Side-chain changes in a minibinder for a Coriobacteriia ABC transporter

The target is an ABC transporter from Coriobacteriia, possibly a single domain of it.

Target sequence: MRELSIFIDESGSDGLDGSYYLLALVLHEQGDSLERAIAQYEQSLRDKGLPNAPLHTTPLLYHKKGYEGMDEETRKRLLSSFRVFFRHLPIRHACLALDTKEFTSPDDVMVGMRRSLVDFMFDHLEYLQGFDDIKVYYDDGQNSIARAIHGAVEYVLSKNAVILKKAPPADYRLGQAADYICTVELAALRYRDKRTTATGEKFFGSWSRFRRGVLKEVRAKRM

Starting binder sequence: MSEEERRRERIRKYAAMLRQIKHAVEYSRRKGIEIEISDELLEAVERLPDDPDEALRFVSENEDEIRELLEANEEHLDRLKELAKLEAKEYLNS

This is the structural model for those sequences.
Amino acid sequence: MRELSIFIDESGSDGLDGSYYLLALVLHEQGDSLERAIAQYEQSLRDKGLPNAPLHTTPLLYHKKGYEGMDEETRKRLLSSFRVFFRHLPIRHACLALDTKEFTSPDDVMVGMRRSLVDFMFDHLEYLQGFDDIKVYYDDGQNSIARAIHGAVEYVLSKNAVILKKAPPADYRLGQAADYICTVELAALRYRDKRTTATGEKFFGSWSRFRRGVLKEVRAKRM
Amino acid sequence: MSEEERRRERIRKYAAMLRQIKHAVEYSRRKGIEIEISDELLEAVERLPDDPDEALRFVSENEDEIRELLEANEEHLDRLKELAKLEAKEYLNS
């Protein structure tokens, strides 16, 4: 029996006050063990004296909620450990991104994202149909996107949909990977549009460094 | 992969293909679009149960017939898949 897990995270919203709305999908085949990658990551954290807590990439970069007491050098070491972990993950991913300024209303942004989801499902239909079960983890997203994911699995894939609020304890790191992908792809959009932040440049460097480093590593797993 | 695992994967693939064709037929009828599909494949698609588990059983019980029908219509499947995609986009945004 083959099972696929899809971990979904979003960045931004359908509101026109934001510049971008992103949906990251991390795909993991349950037959590909996470144990070694997780053990190596946790050992790296211990070796560096870093906390073993869920990683929240955007707050980490911007010195926000949960990271206010952690100096910049420590935050860079934590991100570096996660970056190595990400490289070793047995996953594939996609990021569906919209420029909200191209839309006239929040409803139109949501229509656009649902259309992108259909495109993704059809672009990978034979792959997705190869699984007996597909479980989707999407715990704090918009209700209309959650409904669209449910409908897409049932309507497009002809499968019973299971949308779950909580991942198994061993798999919660994949939600952190989805968050990381969102943050990296958002940075890529900001470099493209010449809207970088001082913090983004501090952690990612020049466009050339970012493109050849972090972005290349993230996009090497893109499906 | 065992022979039984390979057969299950084929059954899932065929059920998905029939579902796509069913959506394409529904879309074409609603939009007045002319499509090419053999009468035999159309009949098989119309018999496909809506329930996913029942659909897999239907395909399993008729595997050889369905394979032959899909092969006979192979030149039309790409267009049917595009129509199914358009139908899904309308369905999910209705």
């Amino acid at each position: 029996m083959r099972e696929l897990s899809i971990f979904i995270d979003e960045s931004g919203s359908d509101g026109l006050d934001g510049s971008y709305y992103l949906l990251a999908l991390v795909l993991h085949e349950q037959g590909d063990s996470l144990e070694r990658a997780i053990a190596q990551y946790e050992q790296s954290l211990r070796d560096k004296g870093l906390p073993n807590a869920p990683l929240h990439t955007t707050p980490l970069l911007y010195h926000k909620k949960g990271y206010e007491g952690m100096d910049e050098e420590t935050r860079k070491r934590l991100l570096s450990s996660f970056r190595v972990f990400f490289r070793h993950l047995p996953i594939r991913h996609a990021c569906l991104a919209l420029d909200t300024k191209e839309f006239t209303s929040p409803d139109d942004v949501m229509v656009g994202m649902r259309r992108s989801l259909v495109d993704f499902m059809f672009d990978h239909l034979e792959y997705l149909q190869g699984f007996d079960d597909i479980k989707v983890y999407y715990d704090d997203g918009q209700n209309s996107i959650a409904r669209a994911i449910h409908g897409a699995v049932e309507y497009v894939l002809s499968k019973n949909a299971v949308i779950l609020k909580k991942a198994p304890p061993a798999d919660y790191r994949l939600g952190q990977a989805a968050d990381y992908i969102c943050t990296v792809e958002l940075a890529a959009l900001r470099y493209r549009d010449k809207r970088t932040t001082a913090t983004g440049e501090k952690f990612f460097g020049s466009w050339s460094r970012f493109r050849r480093g972090v972005l290349k590593e993230v996009r090497a797993k893109r499906m | 992969m065992s022979e039984e695992e390979r057969r299950r994967e084929r059954i899932r693939k065929y059920a998905a293909m029939l579902r796509q064709i069913k959506h394409a037929v529904e879309y074409s009828r609603r939009k007045g679009i002319e499509i090419e599909i053999s009468d035999e494949l159309l009949e098989a698609v119309e018999r496909l149960p809506d329930d996913p588990d029942e659909a897999l059983r239907f395909v399993s019980e008729n595997e050889d017939e369905i394979r032959e029908l899909l092969e006979a219509n192979e030149e039309h499947l790409d267009r049917l898949k595009e129509l199914a995609k358009l139908e899904a986009k309308e369905y999910l945004n209705s």

Every structure and outcome here reflects a computer prediction of the interface, and none comes from an experiment.

1. What does p.Ala88Glu, in helix 3 of the starting binder, do? Result: Computed binding goes down sharply. In the parent, the best design so far, Ala88 rests against target Val118 and Tyr155, while the mutant has no reliable placement on the target. A larger, charged side chain probably fits poorly against this nonpolar patch.

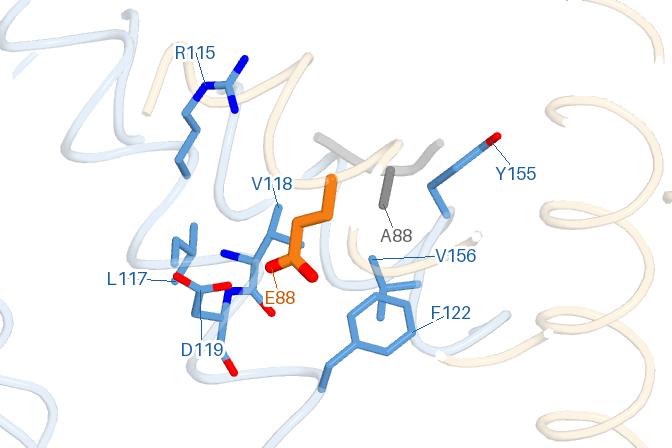
The p.Ala88Glu mutant is overlaid on the parent's pose near target Val118, Phe122 and Tyr155, with the old side chain gray, the new one orange and target residues blue. Dashes in these pictures mark polar contacts in a single prediction; the text follows the consensus of the predictions, so the two can differ.

2. How does p.Ala84Trp, one helical turn earlier, fare? Result: It is predicted to bind far worse. Binder Ala84 lies against target Phe122, and with tryptophan the binding arrangement becomes uncertain. There may be too little room for a bulky ring.

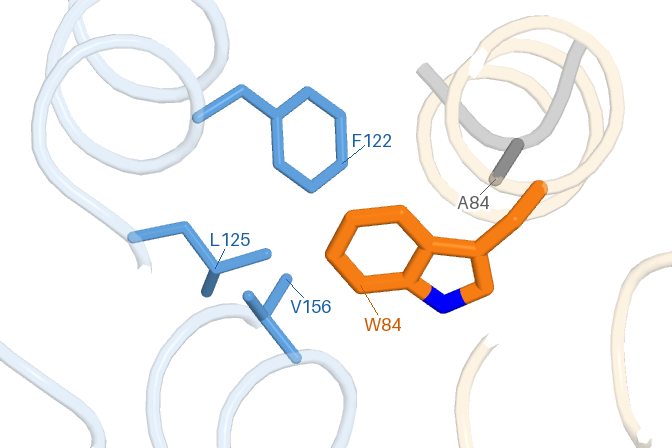
The p.Ala84Trp change is shown with target Phe122, Leu125 and Val156.

3. Does p.His23Lys in helix 1 alter the interface? Result: Computed binding holds level, and the parent stays. Lysine keeps contact with target Tyr155 but loses histidine's hydrogen bonds to it. New contacts elsewhere, including a salt bridge from binder Lys13 to target Glu126, may compensate.

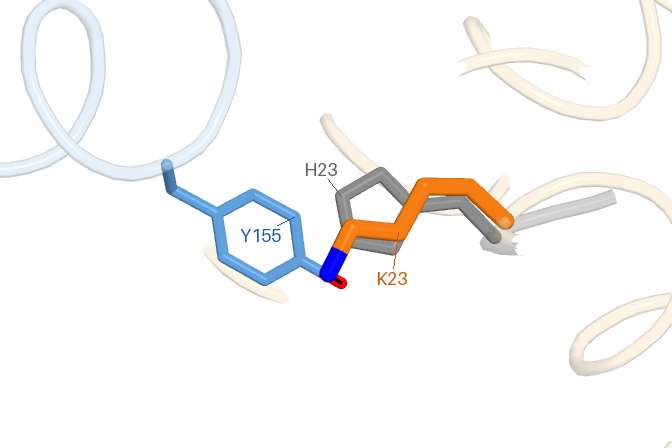
The p.His23Lys change is shown beside target Tyr155.

4. What follows from p.Arg8His, early in helix 1? Result: The mutant performs much like the parent in silico and is not kept. The salt bridge to target Asp132 disappears, and histidine finds no lasting partner. That bridge seems dispensable, perhaps because binder Arg12 also pairs with Asp132.

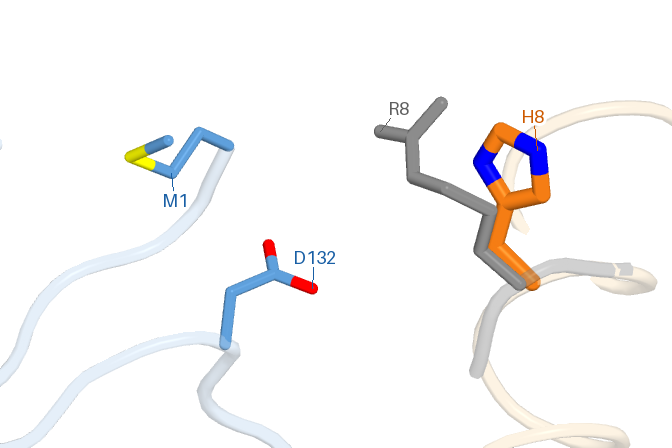
The p.Arg8His change appears with target Met1 and Asp132.

5. What is the effect of p.Asn93Trp, near the binder's C-terminus? Result: It is expected to reduce affinity. Binder Asn93 touches target Val111 and hydrogen-bonds to target Arg114. The mutant cannot be placed with confidence, possibly because a large ring cannot reproduce the small amide's interaction.

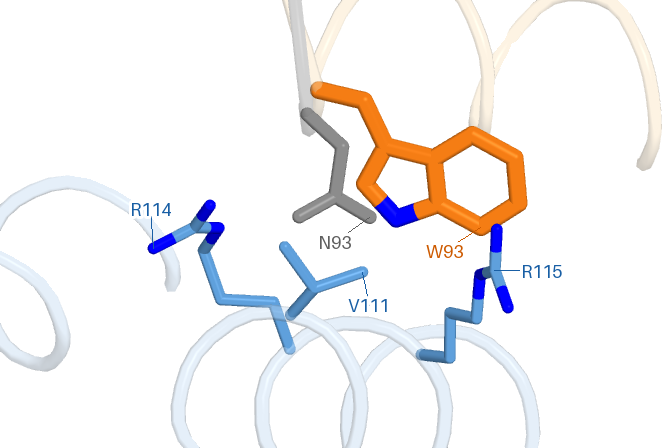
The p.Asn93Trp change is drawn with target Val111, Arg114 and Arg115.

6. How do p.Ala84Val and p.Glu87His act together in helix 3? Result: They are predicted to destabilize the complex greatly. In the parent, Ala84 meets target Phe122 and Glu87 hydrogen-bonds to target Tyr155; the mutant's contacts are uncertain. Crowding by valine would agree with mutant 2, but the two changes cannot be separated here.

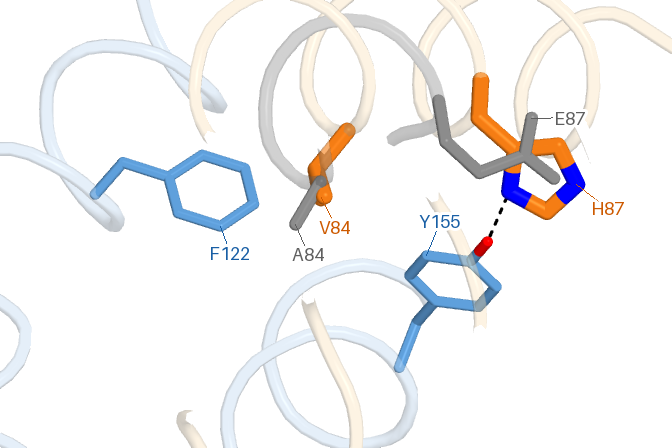
The p.Ala84Val and p.Glu87His changes appear with target Phe122 and Tyr155.

7. What about p.Tyr91Val with p.Asn93Tyr, at the end of that helix? Result: The pair underperforms in silico and yields no dependable arrangement. It removes both the ring that lies against target Tyr155 and the amide that bonds to target Arg114. Either loss could matter.

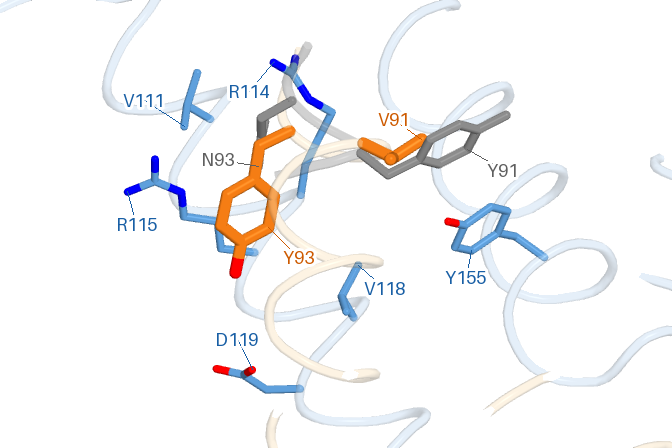
The p.Tyr91Val and p.Asn93Tyr changes are shown with target Val111, Arg114 and Tyr155.

8. What happens when p.His23Lys accompanies p.Asn93Glu? Result: Computed binding goes down, and the binder's position is unresolved. Because p.His23Lys alone is neutral, suspicion falls on binder Glu93 or on the combination. An acid might seem suited to target Arg114, yet it apparently does not replace asparagine's hydrogen bond in this setting.

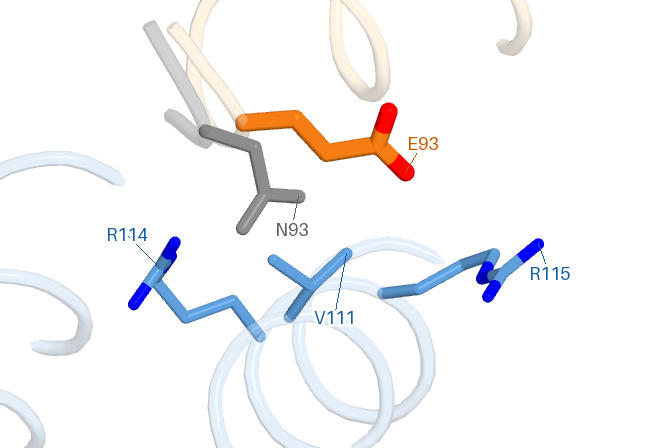
The p.Asn93Glu change is drawn with target Val111, Arg114 and Arg115.

9. How does the helix 3 pair p.Lys85Val and p.Tyr91Phe compare with the parent? Result: It is predicted to bind much worse, with no trustworthy placement. Binder Lys85 lies along target Phe122 and forms a salt bridge with target Asp119, a dual role that short, uncharged valine cannot fill. Binder Tyr91, beside target Tyr155, loses only its hydroxyl, though this mutant alone cannot assign the blame.

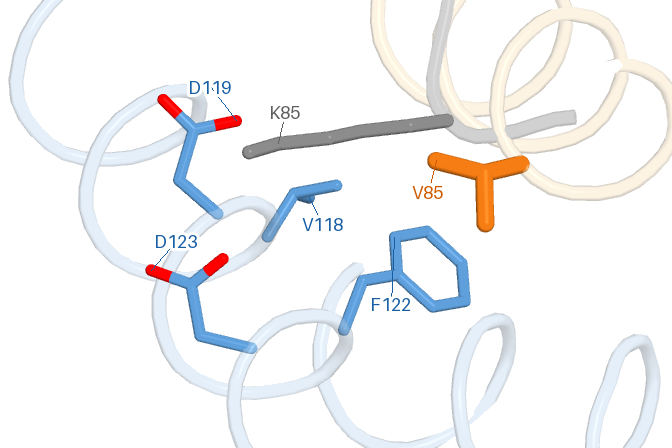
The p.Lys85Val change appears among target Val118, Asp119, Phe122 and Asp123.

10. What does p.Lys89Ile in helix 3 do? Result: Predicted affinity is about the same, so the starting design remains the parent. Isoleucine gives up the salt bridge to target Asp119 but still sits against target Arg115 and Val118. Packing may count for more than charge here.

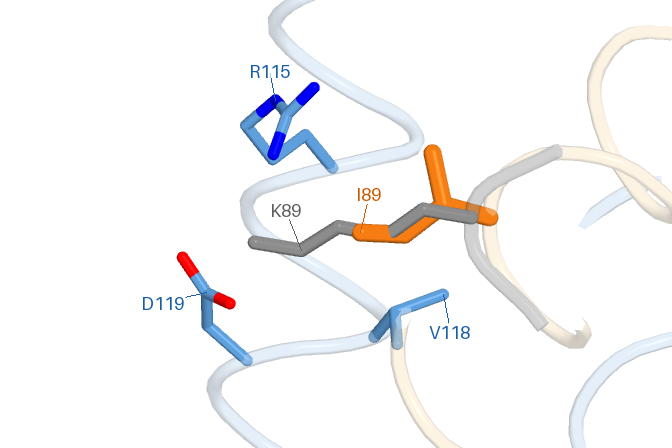
The p.Lys89Ile change is shown with target Arg115, Val118 and Asp119.

11. What comes of shortening a helix 1 side chain with p.Gln20Asn? Result: The mutant is predicted to bind better and becomes the parent. Glutamine presses on target Leu125, whereas asparagine only grazes target Phe122, Leu125, Gln129 and Val156. The shorter amide may be easier to accommodate, but the contacts offer no clear explanation.

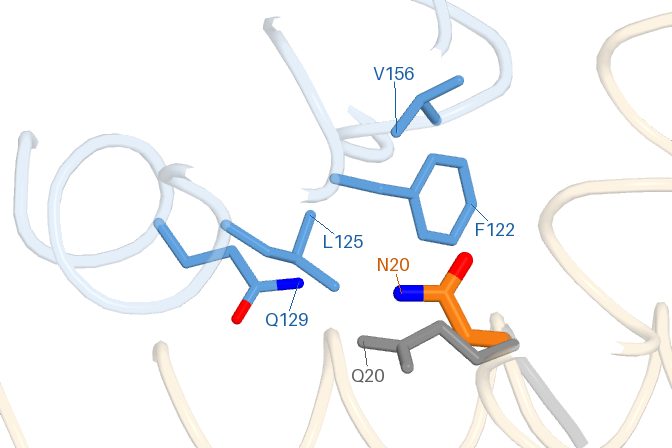
The p.Gln20Asn change is drawn with target Phe122, Leu125, Gln129 and Val156.

12. How does this parent respond to p.Leu92Tyr, late in helix 3? Result: Computed binding falls steeply, and leucine stays. Binder Leu92 nestles against target Val118, Gly151 and Ala152, while the mutant has no well-defined arrangement. Tyrosine is probably too long and rigid for this nonpolar surface.

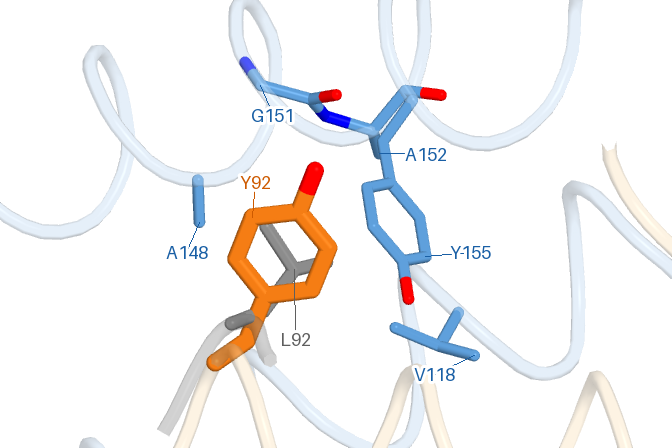
The p.Leu92Tyr change appears with target Val118, Gly151 and Ala152.

13. What is the effect of p.Glu87Ala in helix 3? Result: It is predicted to stabilize the complex and is carried forward. Alanine only brushes target Tyr155, losing glutamate's hydrogen bond, while binder Asn20 gains one to the backbone of target Val156. Removing a charged group from beside the ring may let the helices settle more favorably.

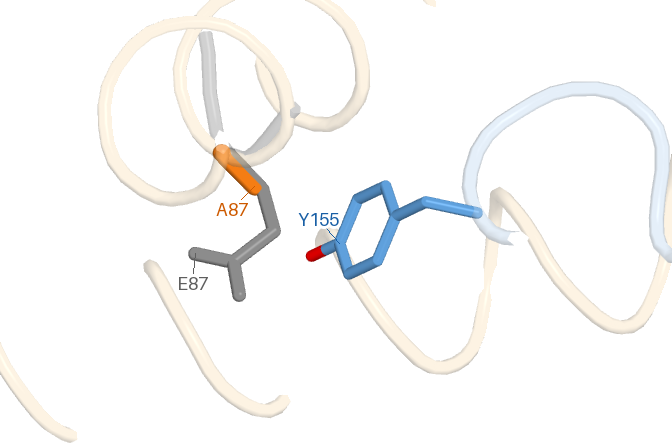
The p.Glu87Ala change is shown beside target Tyr155.

14. How does p.Lys13Leu in helix 1 fare? Result: It outperforms the parent in silico and replaces it. A salt bridge to target Glu126 gives way to packing against target Leu125, Glu126 and Gln129. Nonpolar contact seems more useful here, although other contacts shift too, with binder Arg8 and Lys85 gaining salt bridges to target Asp132 and Asp123, respectively.

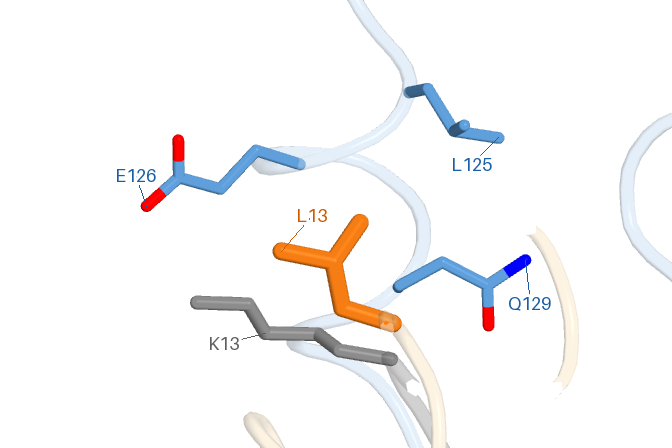
The p.Lys13Leu change is drawn with target Leu125, Glu126 and Gln129.

15. What does p.Tyr91Phe do on its own? Result: Computed binding is essentially unchanged, and tyrosine is retained. Either ring lies against target Tyr155, so the hydroxyl appears unnecessary. This points to p.Lys85Val as the likelier problem in mutant 9, although the parent differs.

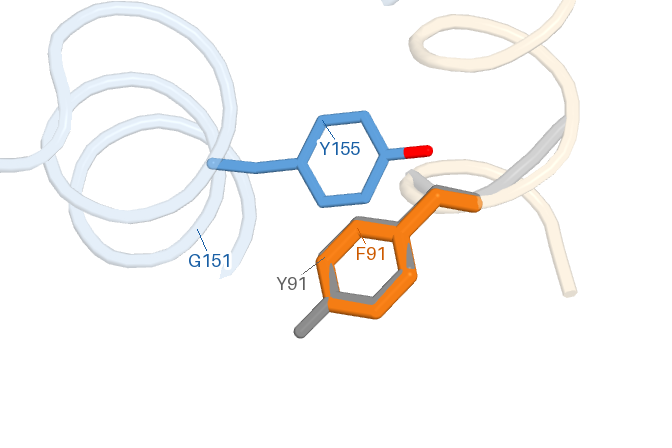
The p.Tyr91Phe change appears with target Gly151 and Tyr155.

16. What follows from p.Arg19Asn in helix 1 plus p.Lys89Tyr in helix 3? Result: The pair is expected to enhance affinity, and both changes are kept. Where binder Arg19 only skims target Ser158, Asn19 rests on it and hydrogen-bonds to the backbone of target Tyr155. Binder Tyr89 keeps the packing against target Arg115 and Val118, swaps the salt bridge with target Asp119 for a hydrogen bond, and removes a positive charge near Arg115. Either change, or both, could account for the gain.

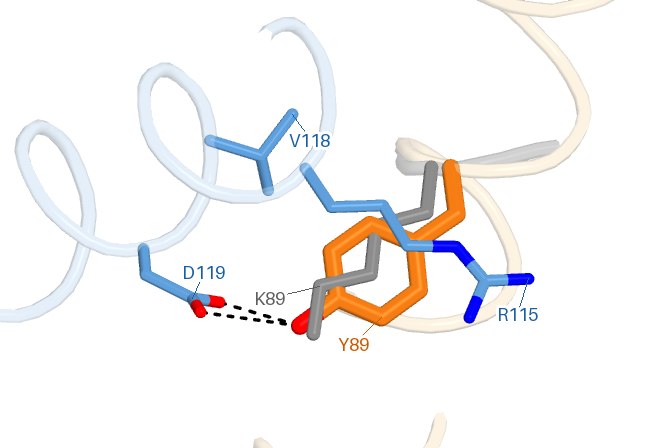
The p.Lys89Tyr change is shown with target Arg115, Val118 and Asp119.

17. How does p.Arg12Ile in helix 1 fare? Result: It is predicted to bind far worse, and the parent stands. Binder Arg12 hydrogen-bonds to the backbone of target Gln129, Gly130 and Phe131 and forms a salt bridge with target Asp132. Isoleucine retains only packing against Gln129. The lost polar network probably outweighs any relief from repulsion by target Lys159.

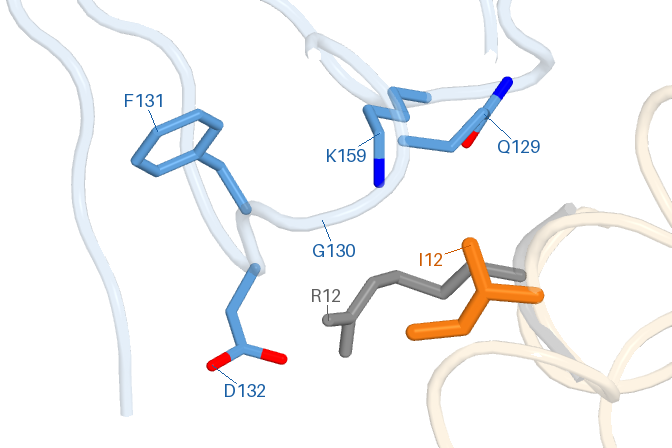
The p.Arg12Ile change is drawn with target Gln129, Gly130, Phe131, Asp132 and Lys159.

The best design overall is mutant 16, which carries p.Lys13Leu, p.Arg19Asn, p.Gln20Asn, p.Glu87Ala and p.Lys89Tyr. Its interface is modelled with confidence, and it is predicted to bind far better than the starting binder.

Final binder sequence: MSEEERRRERIRLYAAMLNNIKHAVEYSRRKGIEIEISDELLEAVERLPDDPDEALRFVSENEDEIRELLEANEEHLDRLKELAKLAAYEYLNS

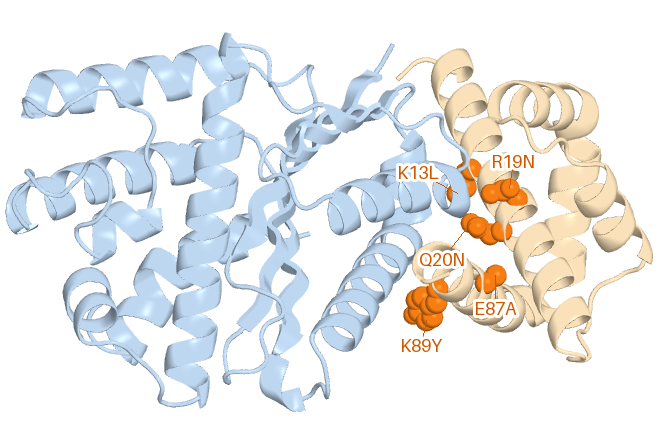
The final complex shows the target in pale blue and the binder in pale orange, with side chains that differ from the start as orange spheres.

On binder helix 1, the predictions favor arginine at 12 to engage the target backbone from Gln129 to Phe131 and the charge of Asp132. They also favor leucine at 13 against target Leu125 and a short amide at 20 near target Val156. Binder positions 8 and 23 each tolerate the one substitution tried.

On binder helix 3, they favor alanine at 84, 87 and 88, facing target Val118, Phe122 and Tyr155, along with leucine at 92 and asparagine at 93. Lysine at 85, an aromatic ring at 91 and the combination of binder Asn19 with Tyr89 also look useful, though that evidence rests on paired changes. The things to avoid are added bulk at binder positions 84, 92 and 93, a larger charged residue at 88, and loss of the polar network at 12.